Researcher: The target is ferredoxin from Aeropyrum.

Target sequence: MGKAKVRVAIESREDCIPDFVCVAVCPEVFERHGDGRARVKGGLDAGVFDASLEACALEAASLCPRGIIKVYRVDGDG

Starting minibinder sequence: SMLRDFLRELIRYYEEEGDVYSEEIFRKMRERFRELEENEEEYARRMNPEAYSLLDNFMMVLRGFLRYEDDEEYARNHYRALYIAAKKILRALQ

The predicted pose of the binder on its target:
């Protein structure tokens, strides 16, 4: 079957603590941005990735003390 | 190498203890942080770009870990992030 995807979003980037835990935990999905906060690769605050990255994205979300990272499946049907 | 030995020690300690308020681990992390800073230019020159990028991220988290050592929840989250990042660095050094 086709490859499953996950959508990763930072819902309120202004609330992000600039300690870059998410970048260290899941650098395939998150990167440092020039404003001193993290962003999602390929976008500003959201992107779609291969499902193989779901585990590290979820770990980053769990370690974020502000709870602003959301991860959910987008298996083609949405 | 000294970097690989440090990362393996961190991983082993985390898996055996899992506790961030060990005075011993804080002391070791502070010593290693100084060594990494002092040798940053050498690591940047010698490491493949992927591994160095991961090390750079690790250093940012480690800096935060050492800054807030009295905040247990903050320290625990950073320590777990350091553990995860250490494994990624070792994989990239393969």
């Amino acid at each position: 079957m086709g490859k499953a995807k996950v959508r990763v979003a930072i819902e309120s980037r202004e609330d992000c603590i600039p300690d870059f835990v998410c970048v260290a935990v899941c650098p395939e999905v998150f990167e440092r941005h020039g404003d001193g906060r993290a962003r999602v690769k390929g976008g500003l605050d959201a992107g779609v990735f291969d499902a193989s990255l779901e585990a590290c994205a979820l770990e980053a979300a769990s370690l974020c003390p502000r709870g602003i990272i959301k991860v959910y499946r987008v298996d083609g049907d949405g | 190498s000294m970097l690989r030995d440090f990362l393996r020690e961190l991983i082993r300690y985390y898996e055996e203890e899992g506790d961030v308020y060990s005075e011993e681990i804080f002391r070791k992390m502070r010593e290693r942080f100084r060594e990494l800073e002092e040798n940053e230019e050498e690591y940047a020159r010698r490491m493949n770009p992927e591994a160095y990028s991961l090390l750079d991220n690790f250093m940012m988290v480690l800096r935060g870990f050492l800054r807030y050592e009295d905040d247990e929840e903050y320290a625990r989250n950073h320590y777990r992030a350091l553990y995860i990042a250490a494994k990624k660095i070792l994989r990239a050094l393969q």

Modeller: The structures and binding effects discussed here may be plausible, but all are computed predictions rather than measurements.

Researcher: The first round makes the binder swaps Ala81Arg/Lys88Asp, both in helix 4. What happens?

Modeller: The pair is predicted to destabilize the complex greatly, so the starting design remains the incumbent, our best so far. Ala81 rests on target Val21, while Lys88 lies against target Pro27 and forms a salt bridge with target Glu28. The variant cannot be placed reliably, but arginine may crowd the valine, and aspartate may repel the glutamate.

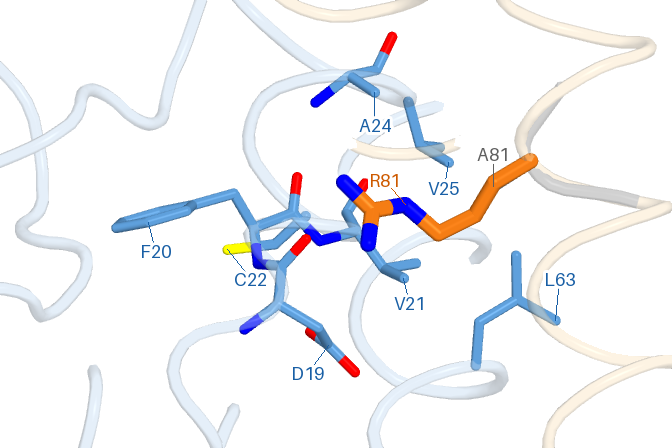
Ala81Arg overlaid on the earlier pose near target Val21 and Val25, with the old side chain gray, the new one orange and target residues blue. In every panel, a dashed line is a polar contact in that particular model; some don't hold up in repeat predictions, and the text doesn't count them.

Researcher: What about Leu54Tyr/Ile84Glu, in helices 3 and 4 respectively?

Modeller: It underperforms badly in silico. Leu54 normally meets target Pro27, and Ile84 meets target Val25 and Glu59. No dependable arrangement emerges for the variant. Putting a negative charge beside a hydrophobic residue and another acid is a plausible cost, though the tyrosine could contribute too.

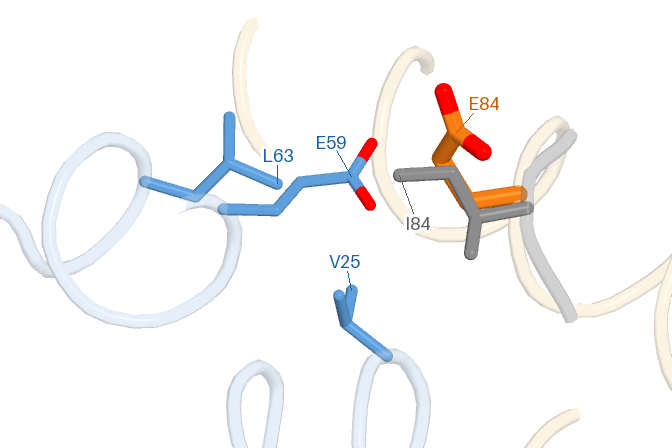
Ile84Glu beside target Val25, Glu59 and Leu63.

Researcher: And Tyr74His/Ala81Arg, both in helix 4?

Modeller: This design is predicted to bind far worse. In the incumbent, Tyr74 only grazes target Asp19, and Ala81 sits against target Val21. Again the variant's placement is uncertain. Both rounds containing Arg81 end this way, which suggests that a long, charged side chain fits poorly there, although neither tests it alone.

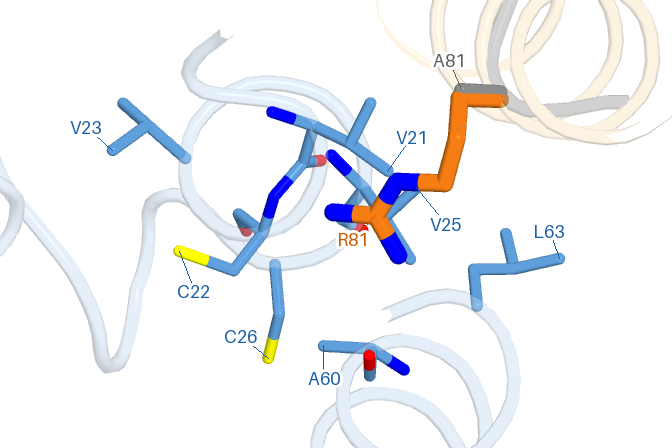
Ala81Arg superimposed on the earlier pose, near target Val21, Val25 and Leu63.

Researcher: How does Met60Tyr/Lys88Tyr fare?

Modeller: It is predicted to improve binding and becomes the incumbent. On helix 3, Met60 touches target Phe20, whereas Tyr60 reaches both Phe20 and target Arg32. Tyr88 gives up the salt bridge to target Glu28 but stays against target Pro27, and it now leans on target Val25 and hydrogen bonds to its backbone. Binder Tyr74 also gains contact with target Pro65. Broad rings with polar tips seem to suit these surfaces, but the two swaps share the credit.

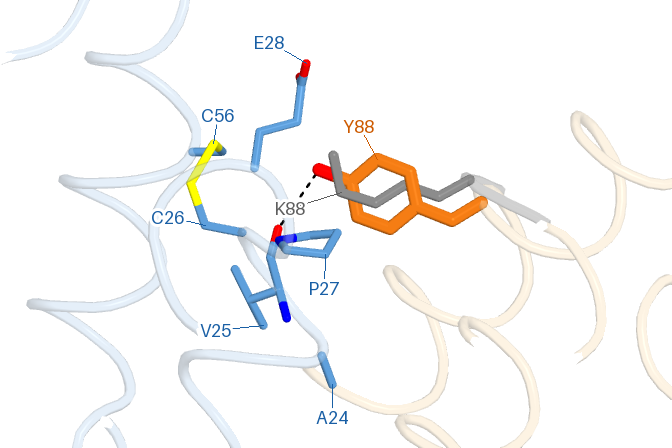
Lys88Tyr with target Val25, Pro27 and Glu28.

Researcher: Building on that design, what does Tyr60Phe/Asn77Ser do?

Modeller: It is predicted to be harmless but no better, so the incumbent stays. Phe60 keeps the contacts with target Phe20 and Arg32, suggesting that the ring matters more than the hydroxyl. On helix 4, Ser77 only brushes target Leu63, which Asn77 meets more fully, with no evident net cost.

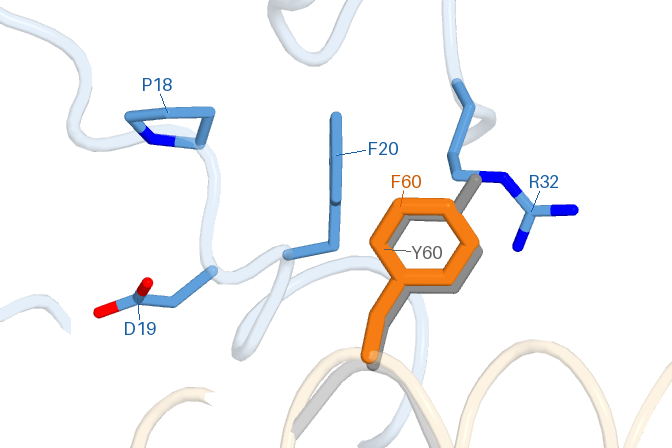
Tyr60Phe next to target Phe20 and Arg32.

Researcher: What comes of Tyr60Met/Ile84Val?

Modeller: Together they are predicted to impair binding severely. Met60 retains target Phe20 but loses Arg32, and the shorter Val84 retains target Val25 but loses Glu59. Binder Asn57 also loses its contact with target Ala24 and its hydrogen bond to target Arg32. Trimming both side chains probably loosens the fit across both helices.

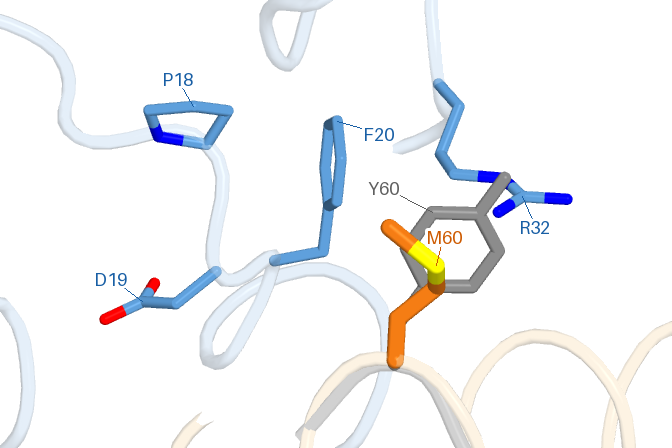
Tyr60Met alongside target Phe20 and Arg32.

Researcher: Next is Asn77Phe/Arg80Phe, on neighbouring turns of helix 4.

Modeller: That pair is predicted to be very harmful. Position 77 leaves target Leu63 for target Ile17 and Pro65. Phe80 still touches Leu63 but cannot form arginine's salt bridge with target Glu59. The binder shifts, gaining some contacts while Leu54 leaves target Pro27 and Asn57 leaves target Ala24. The new contacts apparently fail to repay the lost charge pairing and the displacement.

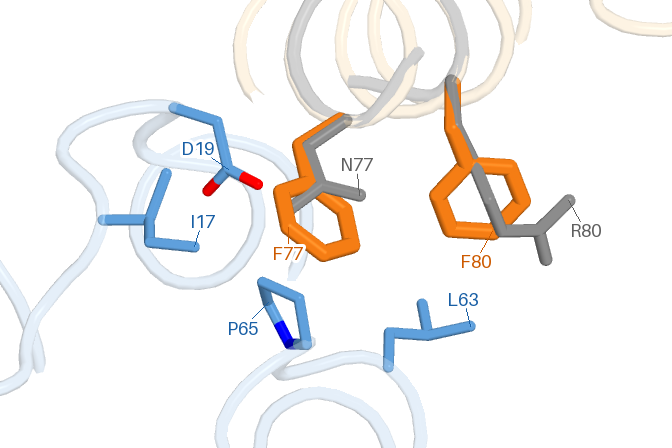
Asn77Phe/Arg80Phe near target Ile17, Leu63 and Pro65, with the old binder overlaid on the new pose.

Researcher: And Asp56Glu/Asn77Leu?

Modeller: It outperforms the incumbent in silico, and both swaps carry forward. Glu56, on helix 3, keeps aspartate's salt bridge with target Arg32, and its longer chain also lies against that residue. Leu77 meets target Leu63 as asparagine does, but is plausibly a better hydrophobic partner. Binder Arg67 also gains a salt bridge with target Asp19. Any of these could contribute.

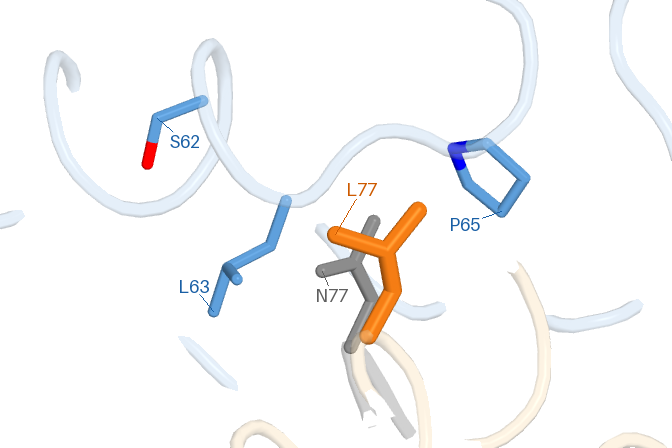
Asn77Leu beside target Ser62, Leu63 and Pro65.

Researcher: What is the result for Asn48Ser/Tyr60Met?

Modeller: The variant is predicted to bind worse. Position 48 is in a binder loop and makes no lasting target contact with either side chain. Met60 reaches both target Phe20 and Arg32 this time, as Tyr60 does, but the bridge from binder Arg67 to target Asp19 disappears. Losing the ring is the likelier cause, since a flexible methionine may cover the same partners less well.

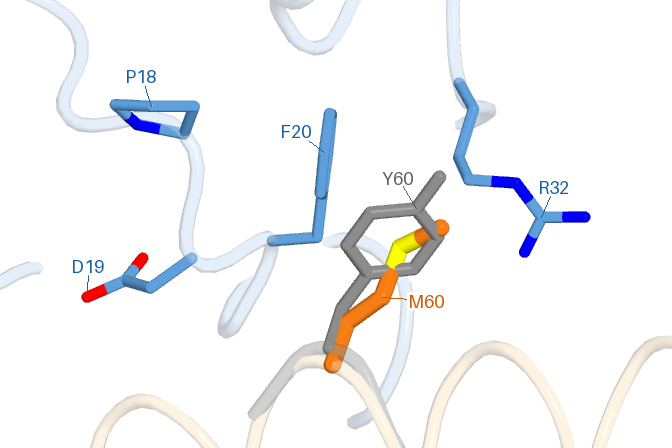
Tyr60Met near target Asp19, Phe20 and Arg32.

Researcher: How about Leu77Lys/Ala85Ser, both in helix 4?

Modeller: Predicted binding is about the same, and the incumbent is kept. Lys77 preserves the contact with target Leu63, probably through its hydrocarbon stem, and position 85 skims target Ala24 as either alanine or serine. The bridge from binder Arg67 to target Asp19 is lost here too, so it seems dispensable.

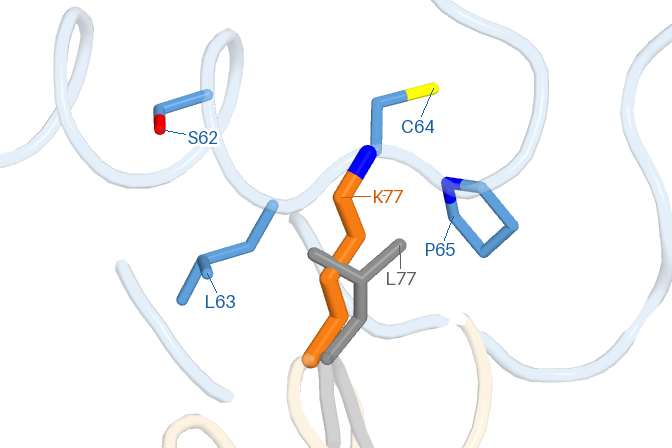
Leu77Lys with target Ser62, Leu63 and Pro65.

Researcher: What does Val61Pro/Leu77Lys give?

Modeller: This pair is predicted to stabilize the complex and becomes the incumbent. Val61 rests on target Val21, whereas Pro61 rests on target Ala24, and Lys77 keeps target Leu63. Binder Tyr74 gains a hydrogen bond to target Asp19 and binder Ala85 settles against Ala24, while Glu56 keeps only its salt bridge with target Arg32. Proline usually strains a helix, but here it may adjust helix 3 favorably. The earlier neutral result with Lys77 points toward the proline, without isolating it.

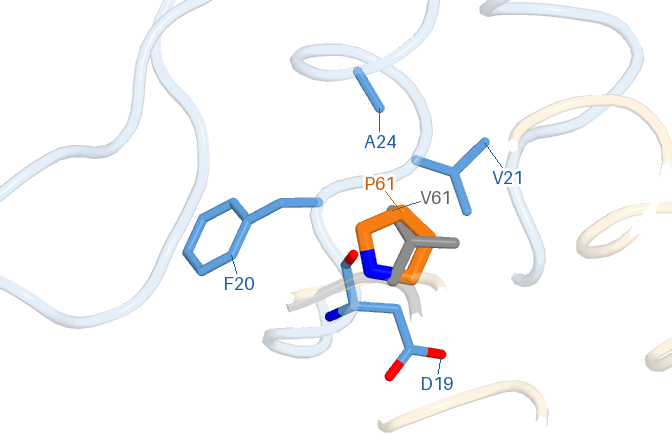
Val61Pro near target Val21 and Ala24.

Researcher: From there, what happens with Ala81Thr/Ile84Phe?

Modeller: It underperforms in silico. Thr81 keeps alanine's contact with target Val21 and adds target Val25, but Phe84 loses Val25 and retains only target Glu59. Both side chains grow, and this hydrophobic patch may simply fit the smaller pair better.

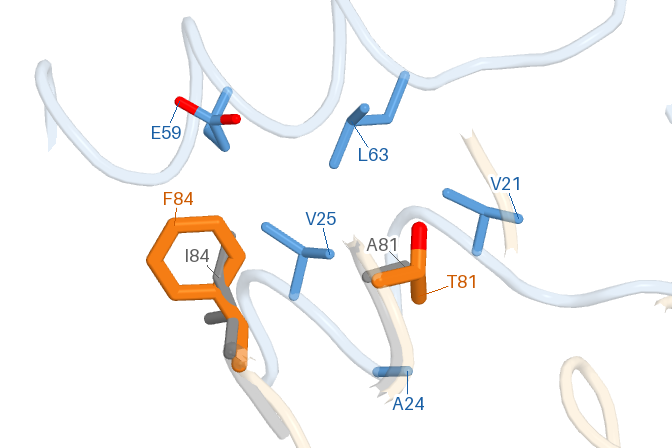
Ala81Thr/Ile84Phe among target Val21, Val25 and Glu59.

Researcher: And Asn57Gln/Ile84Ser?

Modeller: Binding is predicted to be far worse. Asn57, on helix 3, touches target Val23 and Ala24 and hydrogen bonds to target Arg32, while the longer Gln57 keeps only Val23. Ser84 hydrogen bonds to target Glu59 but gives up isoleucine's contact with target Val25. Binder Tyr88 also loses its hold on Val25, including the backbone hydrogen bond. The new polar link seems poor compensation for uncovering that valine.

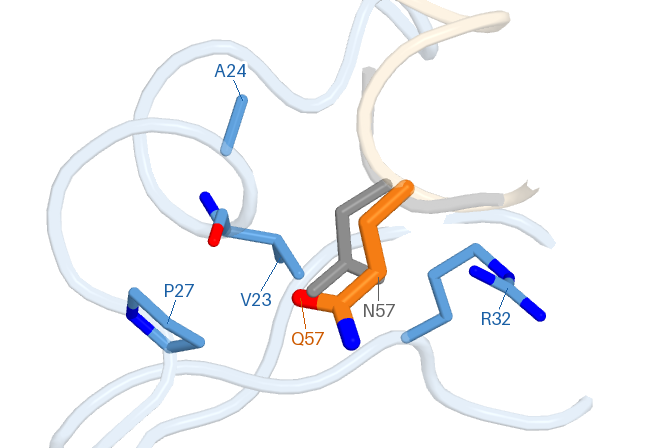
Asn57Gln beside target Val23, Ala24 and Arg32.

Researcher: What about Arg34Glu/Ala85Ser?

Modeller: The swaps are predicted to be harmless, with no gain, and are not adopted. Position 34, on helix 2, has no stable target contact with either charge. Ser85 sits against target Ala24 just as alanine does, and binder Arg80 adds close contact with target Glu59. Serine appears small enough for this spot.

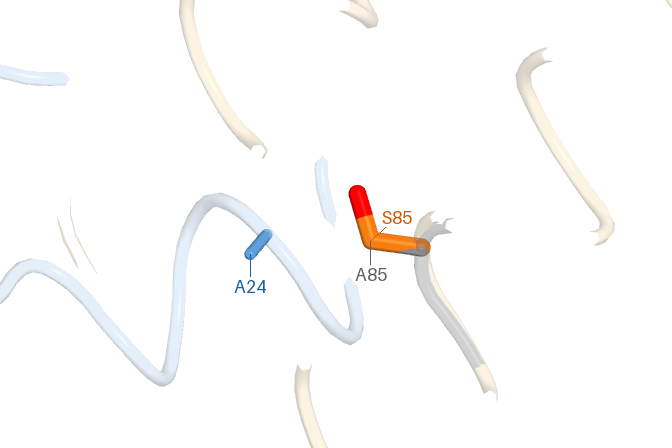
Ala85Ser opposite target Ala24.

Researcher: How does Asn57Asp/Arg80Glu do?

Modeller: It is predicted to impair binding. Asp57 keeps target Val23 and turns the hydrogen bond with target Arg32 into a salt bridge, but loses target Ala24. Glu80 still touches target Leu63, yet forfeits the bridge to target Glu59 and may repel it. Binder His78 gains target Pro65, while binder Tyr88 loses target Val25. A new salt bridge need not mean a net gain.

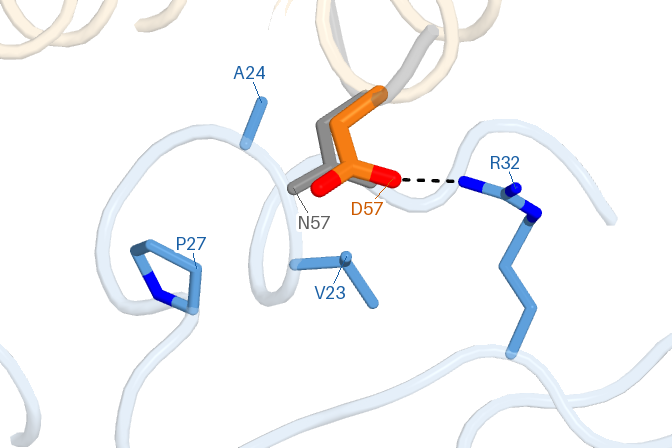
Asn57Asp with target Val23, Ala24 and Arg32.

Researcher: What follows from Asn57Asp/Pro61Tyr?

Modeller: These swaps are predicted to destabilize the complex severely. In the incumbent, Asn57 and Pro61 both sit against target Ala24. The variant has no trustworthy placement, so its contacts cannot explain the result. Tyrosine may be too bulky where valine and proline fit, though Asp57 could share the blame.

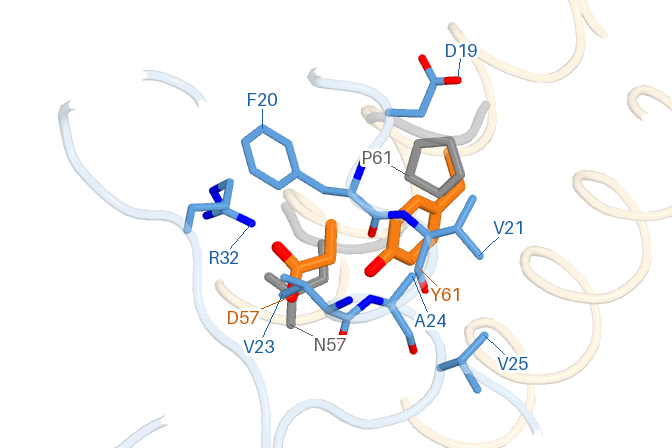
Asn57Asp/Pro61Tyr overlaid on the earlier pose, near target Val21, Ala24 and Arg32.

Researcher: And Glu56Gln/Ala85Ile?

Modeller: The variant underperforms by a wide margin in silico. Neutral Gln56 loses the salt bridge and hardly reaches target Arg32. Ile85 still meets target Ala24, but binder Pro61 no longer does. The missing charge may matter, and the larger isoleucine may prop the surfaces apart.

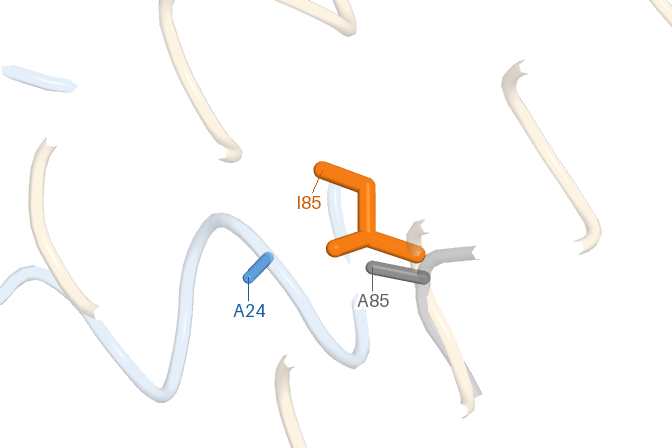
Ala85Ile facing target Ala24.

Researcher: What does Leu54Gly/Tyr60Leu do?

Modeller: It is predicted to be very harmful. Gly54 loses leucine's faint touch on target Pro27, while Leu60 keeps target Phe20 and Arg32. Binder Tyr74 gains target Ile17 but loses its hydrogen bond to target Asp19. The hydrogen bond from Asn57 to target Arg32 goes too, as does Tyr88's contact with target Val25. Glycine may loosen helix 3, and leucine may be a poor substitute for a flat ring.

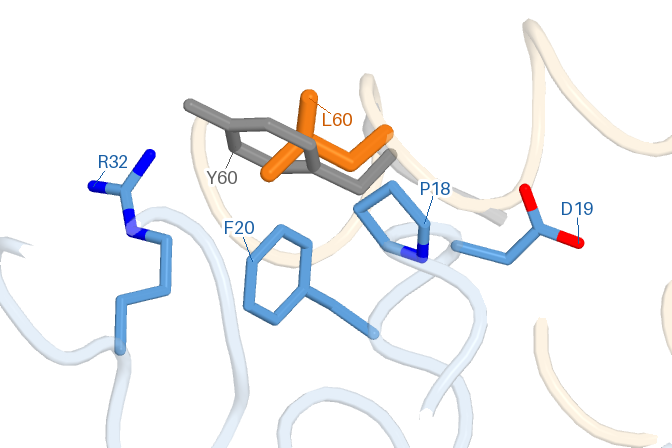
Tyr60Leu next to target Phe20 and Arg32.

Researcher: How about Arg80Tyr/Ala81Pro?

Modeller: This design is predicted to bind much worse. Arg80 normally pairs with target Glu59 and touches target Leu63, while Ala81 meets target Val21. The variant's position is too uncertain to assign contacts. Tyrosine cannot supply the positive charge, however, and proline may distort helix 4.

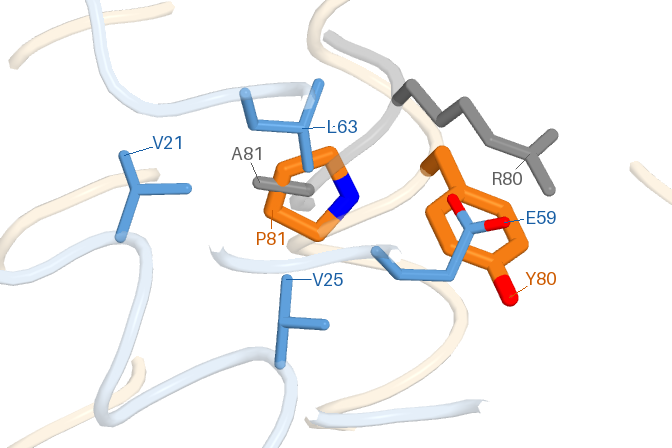
Arg80Tyr/Ala81Pro near target Val21, Glu59 and Leu63.

Researcher: Which design is best overall?

Modeller: The incumbent from the Val61Pro/Leu77Lys round, which is predicted to bind far better than the start. Relative to the starting binder, it carries Asp56Glu/Met60Tyr/Val61Pro/Asn77Lys/Lys88Tyr.

Final sequence: SMLRDFLRELIRYYEEEGDVYSEEIFRKMRERFRELEENEEEYARRMNPEAYSLLENFMYPLRGFLRYEDDEEYARKHYRALYIAAKYILRALQ

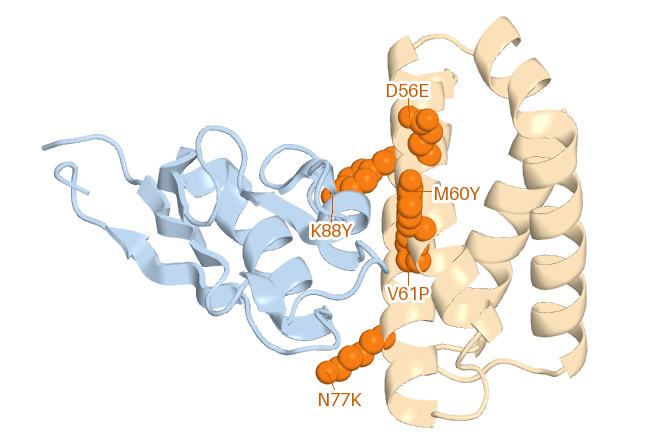
The whole final complex, with the target pale blue, the binder pale orange and side chains that differ from the start as orange spheres.

Researcher: So what does this target want from a binder?

Modeller: The predictions favor an interface built on binder helices 3 and 4, although paired swaps make each position's preference an inference. On helix 3, they favor an acid at 56 to pair with target Arg32, asparagine at 57 to hydrogen bond to that arginine, and an aromatic ring at 60 spanning it and target Phe20. Compact proline at 61 suits target Ala24.

On helix 4, they favor arginine at 80 for target Glu59, alanine at 81 against target Val21, isoleucine at 84 over target Val25, and alanine or serine at 85. Tyrosine at 88 reaches target Pro27 and the Val25 backbone, while binder Tyr74 and His78 hydrogen bond to target Asp19. Position 77 is more tolerant, accepting leucine or lysine against target Leu63.

The predictions disfavor designs that put bulk at binder positions 61, 81 or 85, remove the charge at 56 or the positive charge at 80, lose the ring at 60, or replace Asn57 or Ile84. They favor small side chains where the helices approach the target closely, with aromatic rings and matched charges around them.